Q: Which surface of the target does this nanobody cover?

A: A mostly helical face of a RelE/ParE family toxin, from a type II toxin-antitoxin system of Gammaproteobacteria. It is a hydrophobic patch bordered by charged residues. All structures and binding outcomes here are computed predictions, not measurements.

Q: These are the starting sequences, numbered sequentially rather than by an antibody scheme.

Target: MKPLAWRQAARRDVADAAVCYVDNADLRTGERFLDAVETALSYLGRHPAAGSPRYSVPLQIDGLRYWPLKGFPYLIFYVERDAHLDVWRVLHAQRDIPAWMG

Nanobody: QVQLQESGGGLVQPGGSLRLSCAASGRTDGIFYMSWFRQAPGKEREFVAVAFRRSSLKFYADSVQGRFTVSRDDAKNTVYLQMNSLKPEDTAVYYCAILRGTSSGRLITYWGQGTQVTVSA

Structure prediction before any mutation:
Amino acid sequence: MKPLAWRQAARRDVADAAVCYVDNADLRTGERFLDAVETALSYLGRHPAAGSPRYSVPLQIDGLRYWPLKGFPYLIFYVERDAHLDVWRVLHAQRDIPAWMG
Amino acid sequence: QVQLQESGGGLVQPGGSLRLSCAASGRTDGIFYMSWFRQAPGKEREFVAVAFRRSSLKFYADSVQGRFTVSRDDAKNTVYLQMNSLKPEDTAVYYCAILRGTSSGRLITYWGQGTQVTVSA
């Protein structure tokens, strides 16, 4: 199972989304979001090729994959490296992905 | 109302270690995350580490990744920062911060008074 390396933008993405769910729904929903992120990344650490490569060519980012969060409209964007998973962003699925990946 | 009590700061040689702690008391129901920030002289306050109360997720600033470890004791409402392999550039006032939410969604951030960490040869 590969360990994770978090880009600062991805850390901010997760924290902001979780706080947004606490603010707009309740504390439990924010906790469920974090649990979904943790569960998804645990799975991707065991199965790094599971995510979709759909954005790799349009964004010209070799190896970029994404994985949808169960129960939330968010996508985890990551790249597999030799020793780790490089977590790039965690973005709402309805965002303009090319504009937010810059 | 939440009161934060930081401790563990001090003077240490490069390569040394310190363990900071921050205990929260008062209205501690609904703590969502507990975190550490630091402020060096002449610089803006910067993020160091965060731990979430009901998650194993932990995030670190790149400058401390692999050297610092955040942990928590939820029964004591306490967050810790284990700082290893300390460098002169880690010299700063270290602040504890918590985010408390209620079931109605209201969010309040509380800050500690800070504890000085000095790393000098």
């Amino acid at each position: 199972m590969k360990p994770l390396a978090w880009r600062q933008a991805a850390r901010r993405d997760v924290a902001d989304a979780a706080v947004c769910y606490v603010d707009n729904a309740d504390l439990r929903t924010g906790e469920r979001f974090l649990d979904a992120v943790e569960t998804a990344l645990s799975y991707l650490g065991r199965h790094p090729a599971a995510g979709s490569p759909r954005y790799s060519v349009p964004l010209q980012i070799d190896g970029l994959r994404y994985w949808p969060l169960k129960g939330f409209p968010y996508l985890i964007f990551y790249v597999e490296r030799d020793a780790h998973l490089d977590v790039w962003r965690v973005l709402h699925a309805q965002r303009d992905i090319p504009a937010w990946m810059g | 109302q939440v009161q934060l009590q930081e401790s563990g700061g001090g003077l240490v040689q490069p390569g040394g270690s310190l363990r900071l702690s921050c205990a929260a008391s008062g209205r501690t129901d609904g703590i969502f995350y507990m975190s550490w920030f630091r402020q060096a002289p002449g610089k803006e306050r910067e993020f160091v580490a965060v731990a979430f109360r009901r998650s194993s997720l932990k995030f670190y600033a790149d400058s401390v990744q692999g050297r610092f470890t955040v942990s928590r004791d939820d029964a004591k409402n306490t967050v810790y920062l284990q700082m290893n392999s300390l460098k002169p550039e880690d010299t700063a006032v270290y602040y504890c911060a918590i985010l408390r939410g209620t079931s109605s969604g209201r969010l309040i951030t509380y800050w500690g008074q800070g504890t000085q960490v000095t790393v000098s040869a």

Suppose the nanobody carries L107Y in CDR3. Does it become a poorer binder?

A: Yes, a poorer one is predicted. Binder Leu107 rests against target Val22 and Asp23, whereas the tyrosine variant cannot be placed reliably. The ring may be too bulky here. The starting design remains the running best.

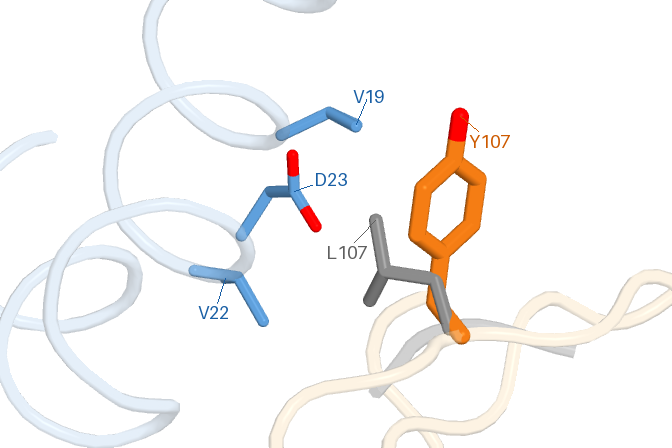
L107Y laid onto the earlier pose, with the old side chain gray, the new one orange and target Val19, Val22 and Asp23 blue. In every panel, a dashed line is a polar contact in that particular model; the text counts only contacts that most of the models share.

Q: What is the expected outcome of S56G in CDR2?

A: Probably much diminished binding. Binder Ser56 hydrogen-bonds to target Glu38, and with glycine no dependable binding mode emerges. Added flexibility in the loop could matter more than the missing bond.

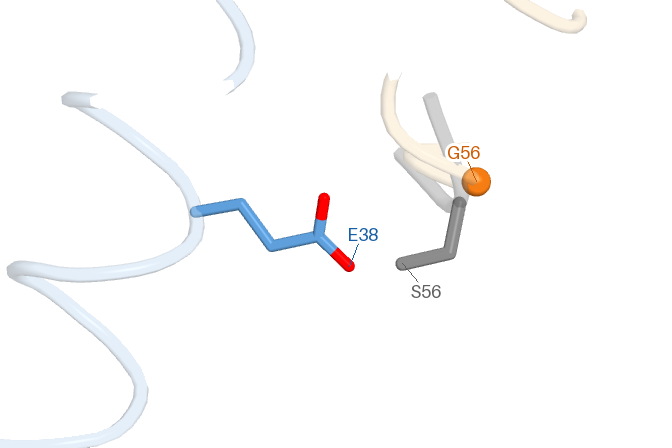
S56G laid onto the earlier pose, beside target Glu38.

Q: Is F59L, also in CDR2, likely to harm binding?

A: No, it is predicted to be about neutral, and it is not kept. Binder Phe59 contacts target Trp6, Arg11 and Val14, while leucine meets Arg11 and Arg12. Binder Ser56 loses its hydrogen bond, but other contacts may compensate: binder Phe52 reaches target Ala15, binder Leu57 reaches target Trp6, and binder Arg54 forms a salt bridge with target Asp35.

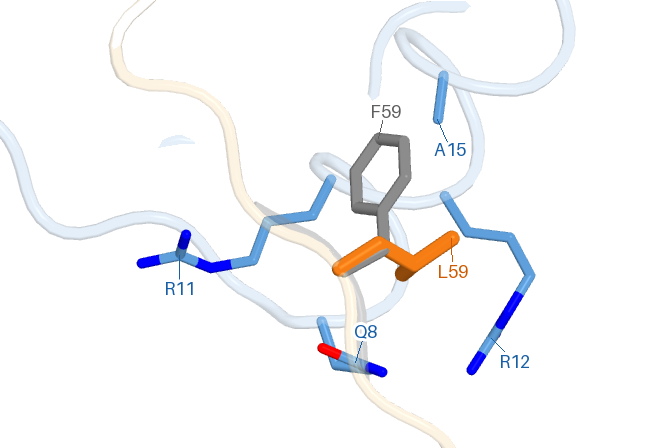
F59L, with the old binder laid onto the new pose, near target Gln8, Arg11, Arg12 and Ala15.

Q: Assume F32L is introduced in CDR1. Is binding predicted to drop?

A: Yes, it is predicted to drop sharply. Binder Phe32 nestles among target Ala18, Val22, Leu27, Gly30, Glu31 and Leu34. The variant has no convincing placement, perhaps because leucine cannot fill this largely nonpolar hollow as a broad ring does.

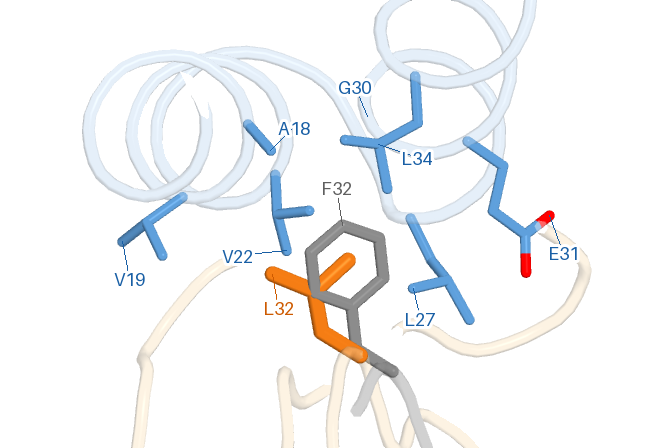
F32L among target Ala18, Val19, Val22, Leu27, Gly30, Glu31 and Leu34.

Q: Suppose S55H is present in CDR2. Is this a poorer binder?

A: Yes, by the prediction. Binder Ser55 lies against target Leu34, and with histidine the complex becomes uncertain. There may be room only for a small side chain.

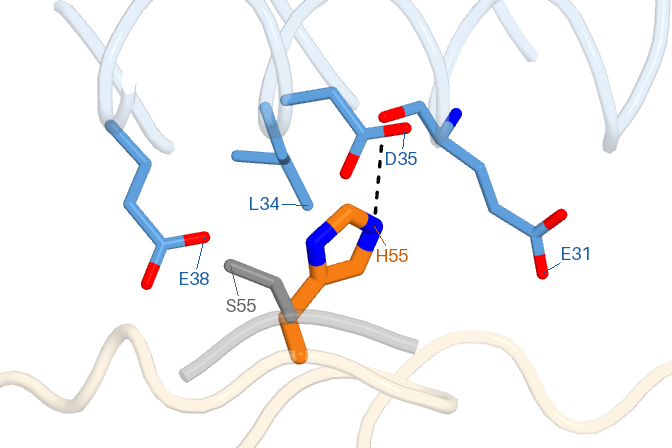
S55H near target Glu31, Leu34, Asp35 and Glu38.

Q: What is expected from F52L and S56N together in CDR2?

A: Probably far weaker binding. In the running best, binder Phe52 touches target Leu34 and binder Ser56 bonds to target Glu38. The variant yields no trustworthy contacts, and the blame cannot be divided between the substitutions.

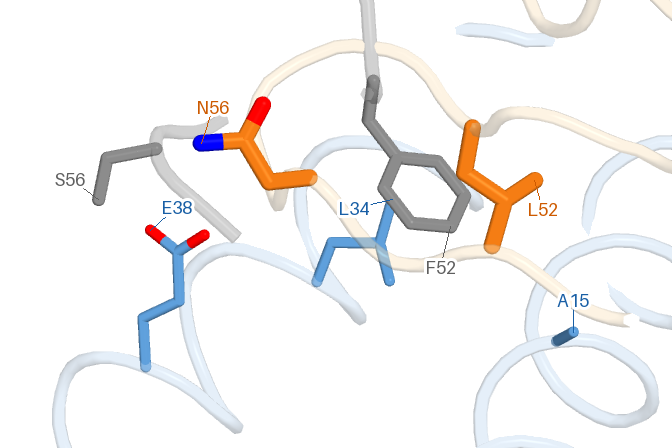
F52L and S56N near target Ala15, Leu34 and Glu38.

Q: Is R54Q in CDR2 likely to be harmful?

A: Yes, it is predicted to be harmful. Binder Arg54 forms a salt bridge with target Glu31. Glutamine still touches that glutamate, but apparently offers no polar bond in exchange.

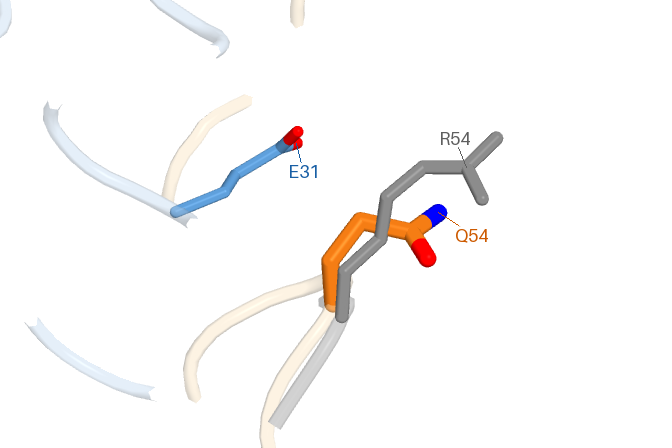
R54Q beside target Glu31.

Q: Assume R54N is introduced instead. Is binding predicted to drop?

A: No, it is predicted to rise, and this variant becomes the running best. Binder Asn54 hydrogen-bonds to target Glu31, while neighboring binder Arg53 takes over the salt bridge and also contacts target Leu27. The shorter amide may leave room for that arginine to approach.

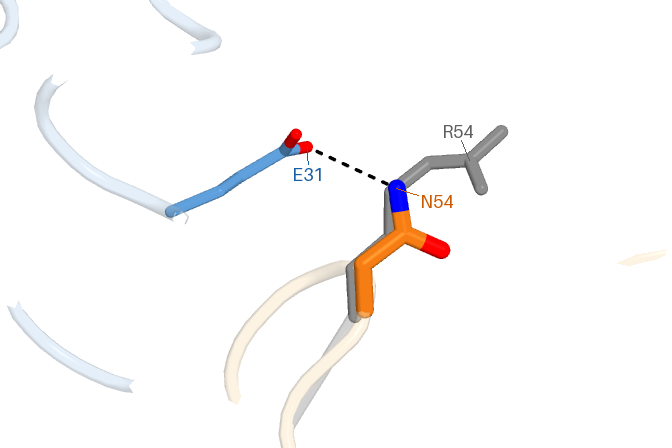
R54N beside target Glu31.

Q: Suppose G101L is added in CDR3. Does that make a poorer binder?

A: Yes, a poorer one is expected. Binder Gly101 only grazes target Val22, whereas leucine lies against Val22, Asp26 and Leu27. However, binder Leu57 leaves target Val37, and binder Asp62 loses its hydrogen bond to target Gln8. The local gain may come at the expense of the fit elsewhere.

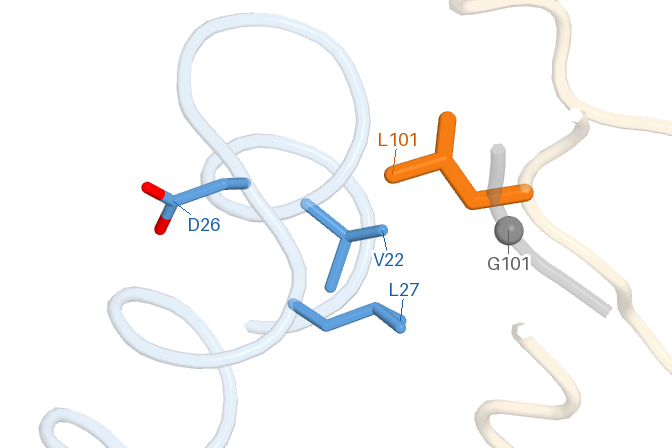
G101L near target Val22, Asp26 and Leu27.

Q: What is the expected outcome of G30N in CDR1 with N54R?

A: Probably greatly diminished binding. Binder Asn30 leans on target Leu27, which the glycine hardly reaches. Restored binder Arg54 trades the hydrogen bond to target Glu31 for a salt bridge, and binder Arg53 loses its packing there. Undoing R54N plausibly contributes, but the effect of G30N alone is unknown.

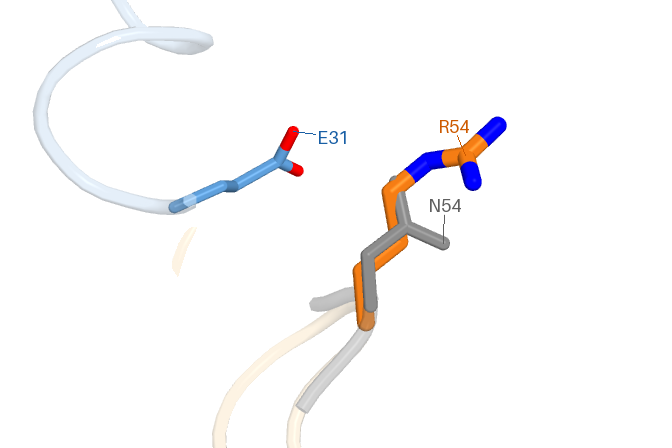
N54R beside target Glu31.

Q: Is F32L with N54G likely to harm binding?

A: Yes, severe harm is predicted. The pair removes binder Phe32's ring from its hollow and binder Asn54's bond to target Glu31, leaving no reliable arrangement. F32L is damaging alone in the starting design, so it may suffice to explain this.

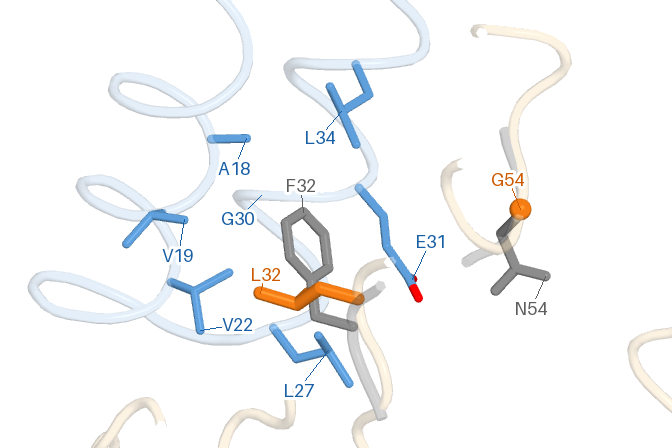
F32L and N54G near target Ala18, Val22, Leu27, Glu31 and Leu34.

Q: Assume S56R and L107I are introduced together. Is binding predicted to fall?

A: No, it is predicted to rise, and both join R54N in the running best. Binder Arg56 lies against target Glu38 without serine's hydrogen bond, so that bond appears dispensable. Binder Ile107 keeps leucine's contacts with target Val22 and Asp23. A positive charge near glutamate may help, but the contacts do not clearly explain the gain, and neither substitution can take sole credit.

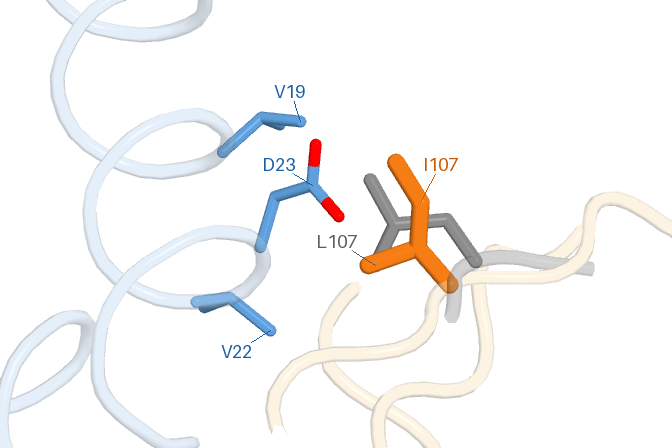
L107I near target Val19, Val22 and Asp23.

Q: Suppose G101R is present as well. Is the binder poorer?

A: No, it is predicted to be better, and it becomes the running best. Where glycine just brushes target Val22, binder Arg101 contacts target Val22 and Asp26 and hydrogen-bonds to the backbone of Val22 and Ala25. Unlike leucine, arginine can donate bonds to carbonyls at a helix end. That seems to outweigh the contacts lost between binder Phe32 and target Glu31, and between binder Arg53 and target Leu27.

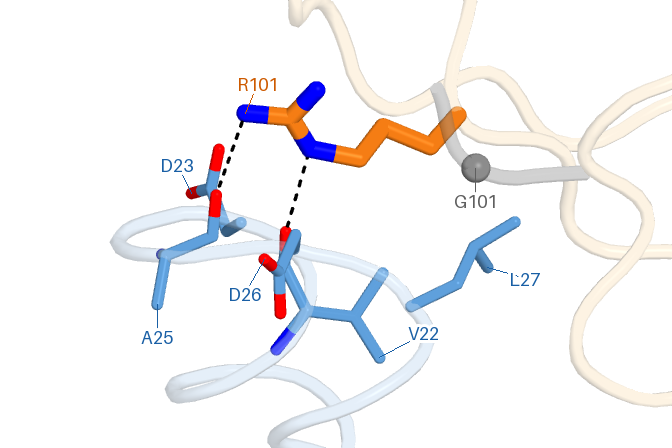
G101R near target Val22, Asp23, Ala25, Asp26 and Leu27.

Q: What is expected from F59L in this background?

A: Probably diminished binding, so binder Phe59 stays. Leucine keeps target Trp6 and Arg11 but misses Val14, and binder Leu57 comes away from target Leu34 and Val37. The compensating contacts seen in the earlier F59L variant are not gained here, which may be why the same substitution now has a cost.

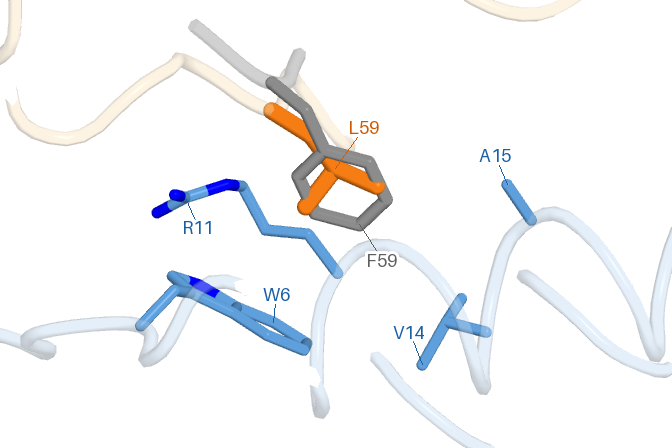
F59L near target Trp6, Arg11, Val14 and Ala15.

Q: Is Y33F in CDR1, together with L57Q in CDR2, likely to be harmful?

A: Yes, a large loss of binding is predicted, and neither is kept. In the running best, binder Tyr33 touches target Val19, and binder Leu57 sits against target Leu34, Val37 and Glu38. The variant finds no credible position on the target. A polar glutamine may be ill suited to that mostly hydrophobic spot, but removing the tyrosine hydroxyl could also matter, and the two effects cannot be separated.

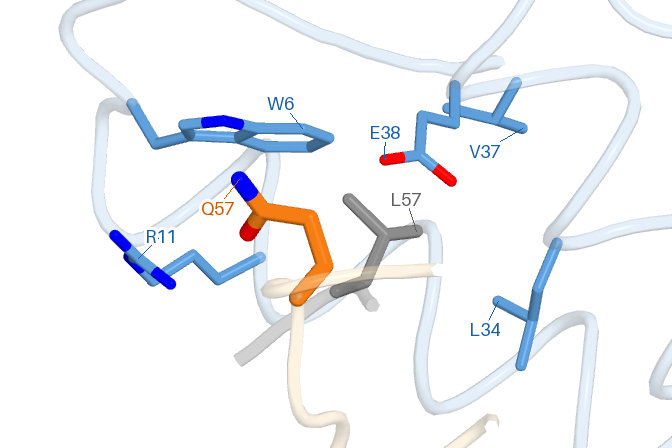
L57Q near target Trp6, Arg11, Leu34, Val37 and Glu38.

Q: Assume F59I and I107M are introduced. Is binding predicted to drop?

A: Yes, it is predicted to drop. Binder Ile59 retains target Trp6 and Arg11 but loses Val14, while binder Met107 keeps target Val22 and exchanges Asp23 for Val19. Binder Phe47 now touches target Arg11, and binder Asp62 bonds to the backbone of target Trp6. Against that, binder Tyr33 and Phe52 lose target Val19 and Ala15 respectively, and binder Tyr60 loses its backbone hydrogen bond with target Arg11. Either substitution could drive this rearrangement, and neither is kept.

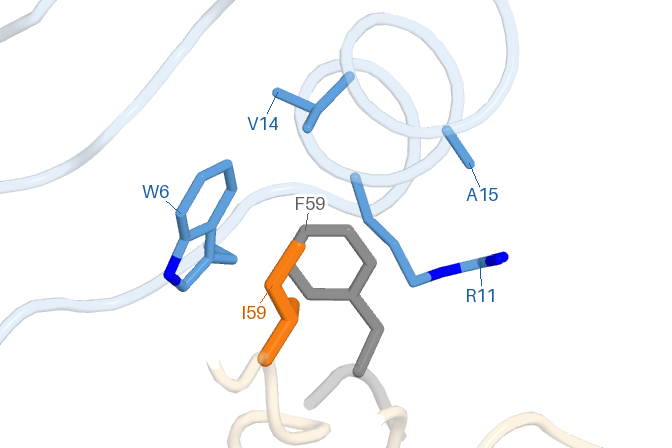
F59I near target Trp6, Arg11, Val14 and Ala15.

Q: Which design is best overall?

A: The one carrying R54N, S56R, G101R and L107I. It is predicted to bind far better than the starting design, and its interface is modelled with confidence.

Its sequence is: QVQLQESGGGLVQPGGSLRLSCAASGRTDGIFYMSWFRQAPGKEREFVAVAFRNSRLKFYADSVQGRFTVSRDDAKNTVYLQMNSLKPEDTAVYYCAILRRTSSGRIITYWGQGTQVTVSA

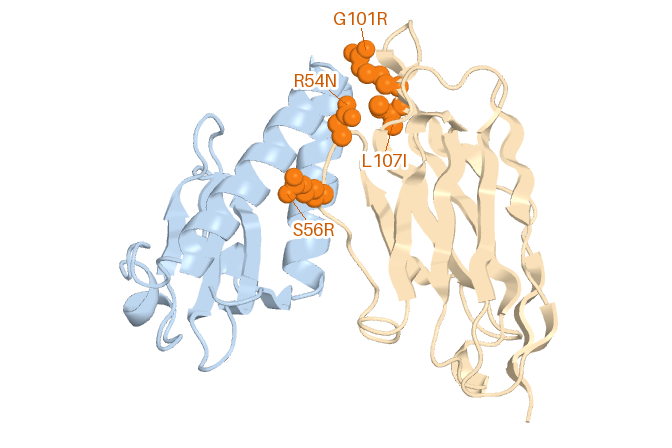
The whole final complex, with the target pale blue, the binder pale orange and the side chains that differ from the start as orange spheres.

Q: What does this target want from a binder?

A: The predictions favor a hydrophobic center with polar partners around it. Binder Phe32 fills the hollow between target Ala18, Val22, Leu27 and Leu34, and binder Phe59 spans target Trp6, Arg11 and Val14, so both rings are worth keeping. Aliphatic side chains suit binder position 57, against target Leu34 and Val37, and binder position 107, against target Val22.

At the rim, the predictions favor binder Asn54 and Arg53 sharing target Glu31, a small residue at binder position 55, and binder Arg101 donating hydrogen bonds to the target backbone at the helix end. Binder Arg56 beside target Glu38 is favored in combination with L107I. In the binder's framework, Tyr60, Asp62 and Gln65 supply polar bonds around target Gln8 and Arg11, though no variant tests them.

They argue most strongly against leucine at binder position 32 and glycine at 56, and also against glutamine at 54, histidine at 55, leucine at 101 and tyrosine at 107. Extra local contact is not enough on its own, so each substitution is best judged across the whole interface, in the design that carries it.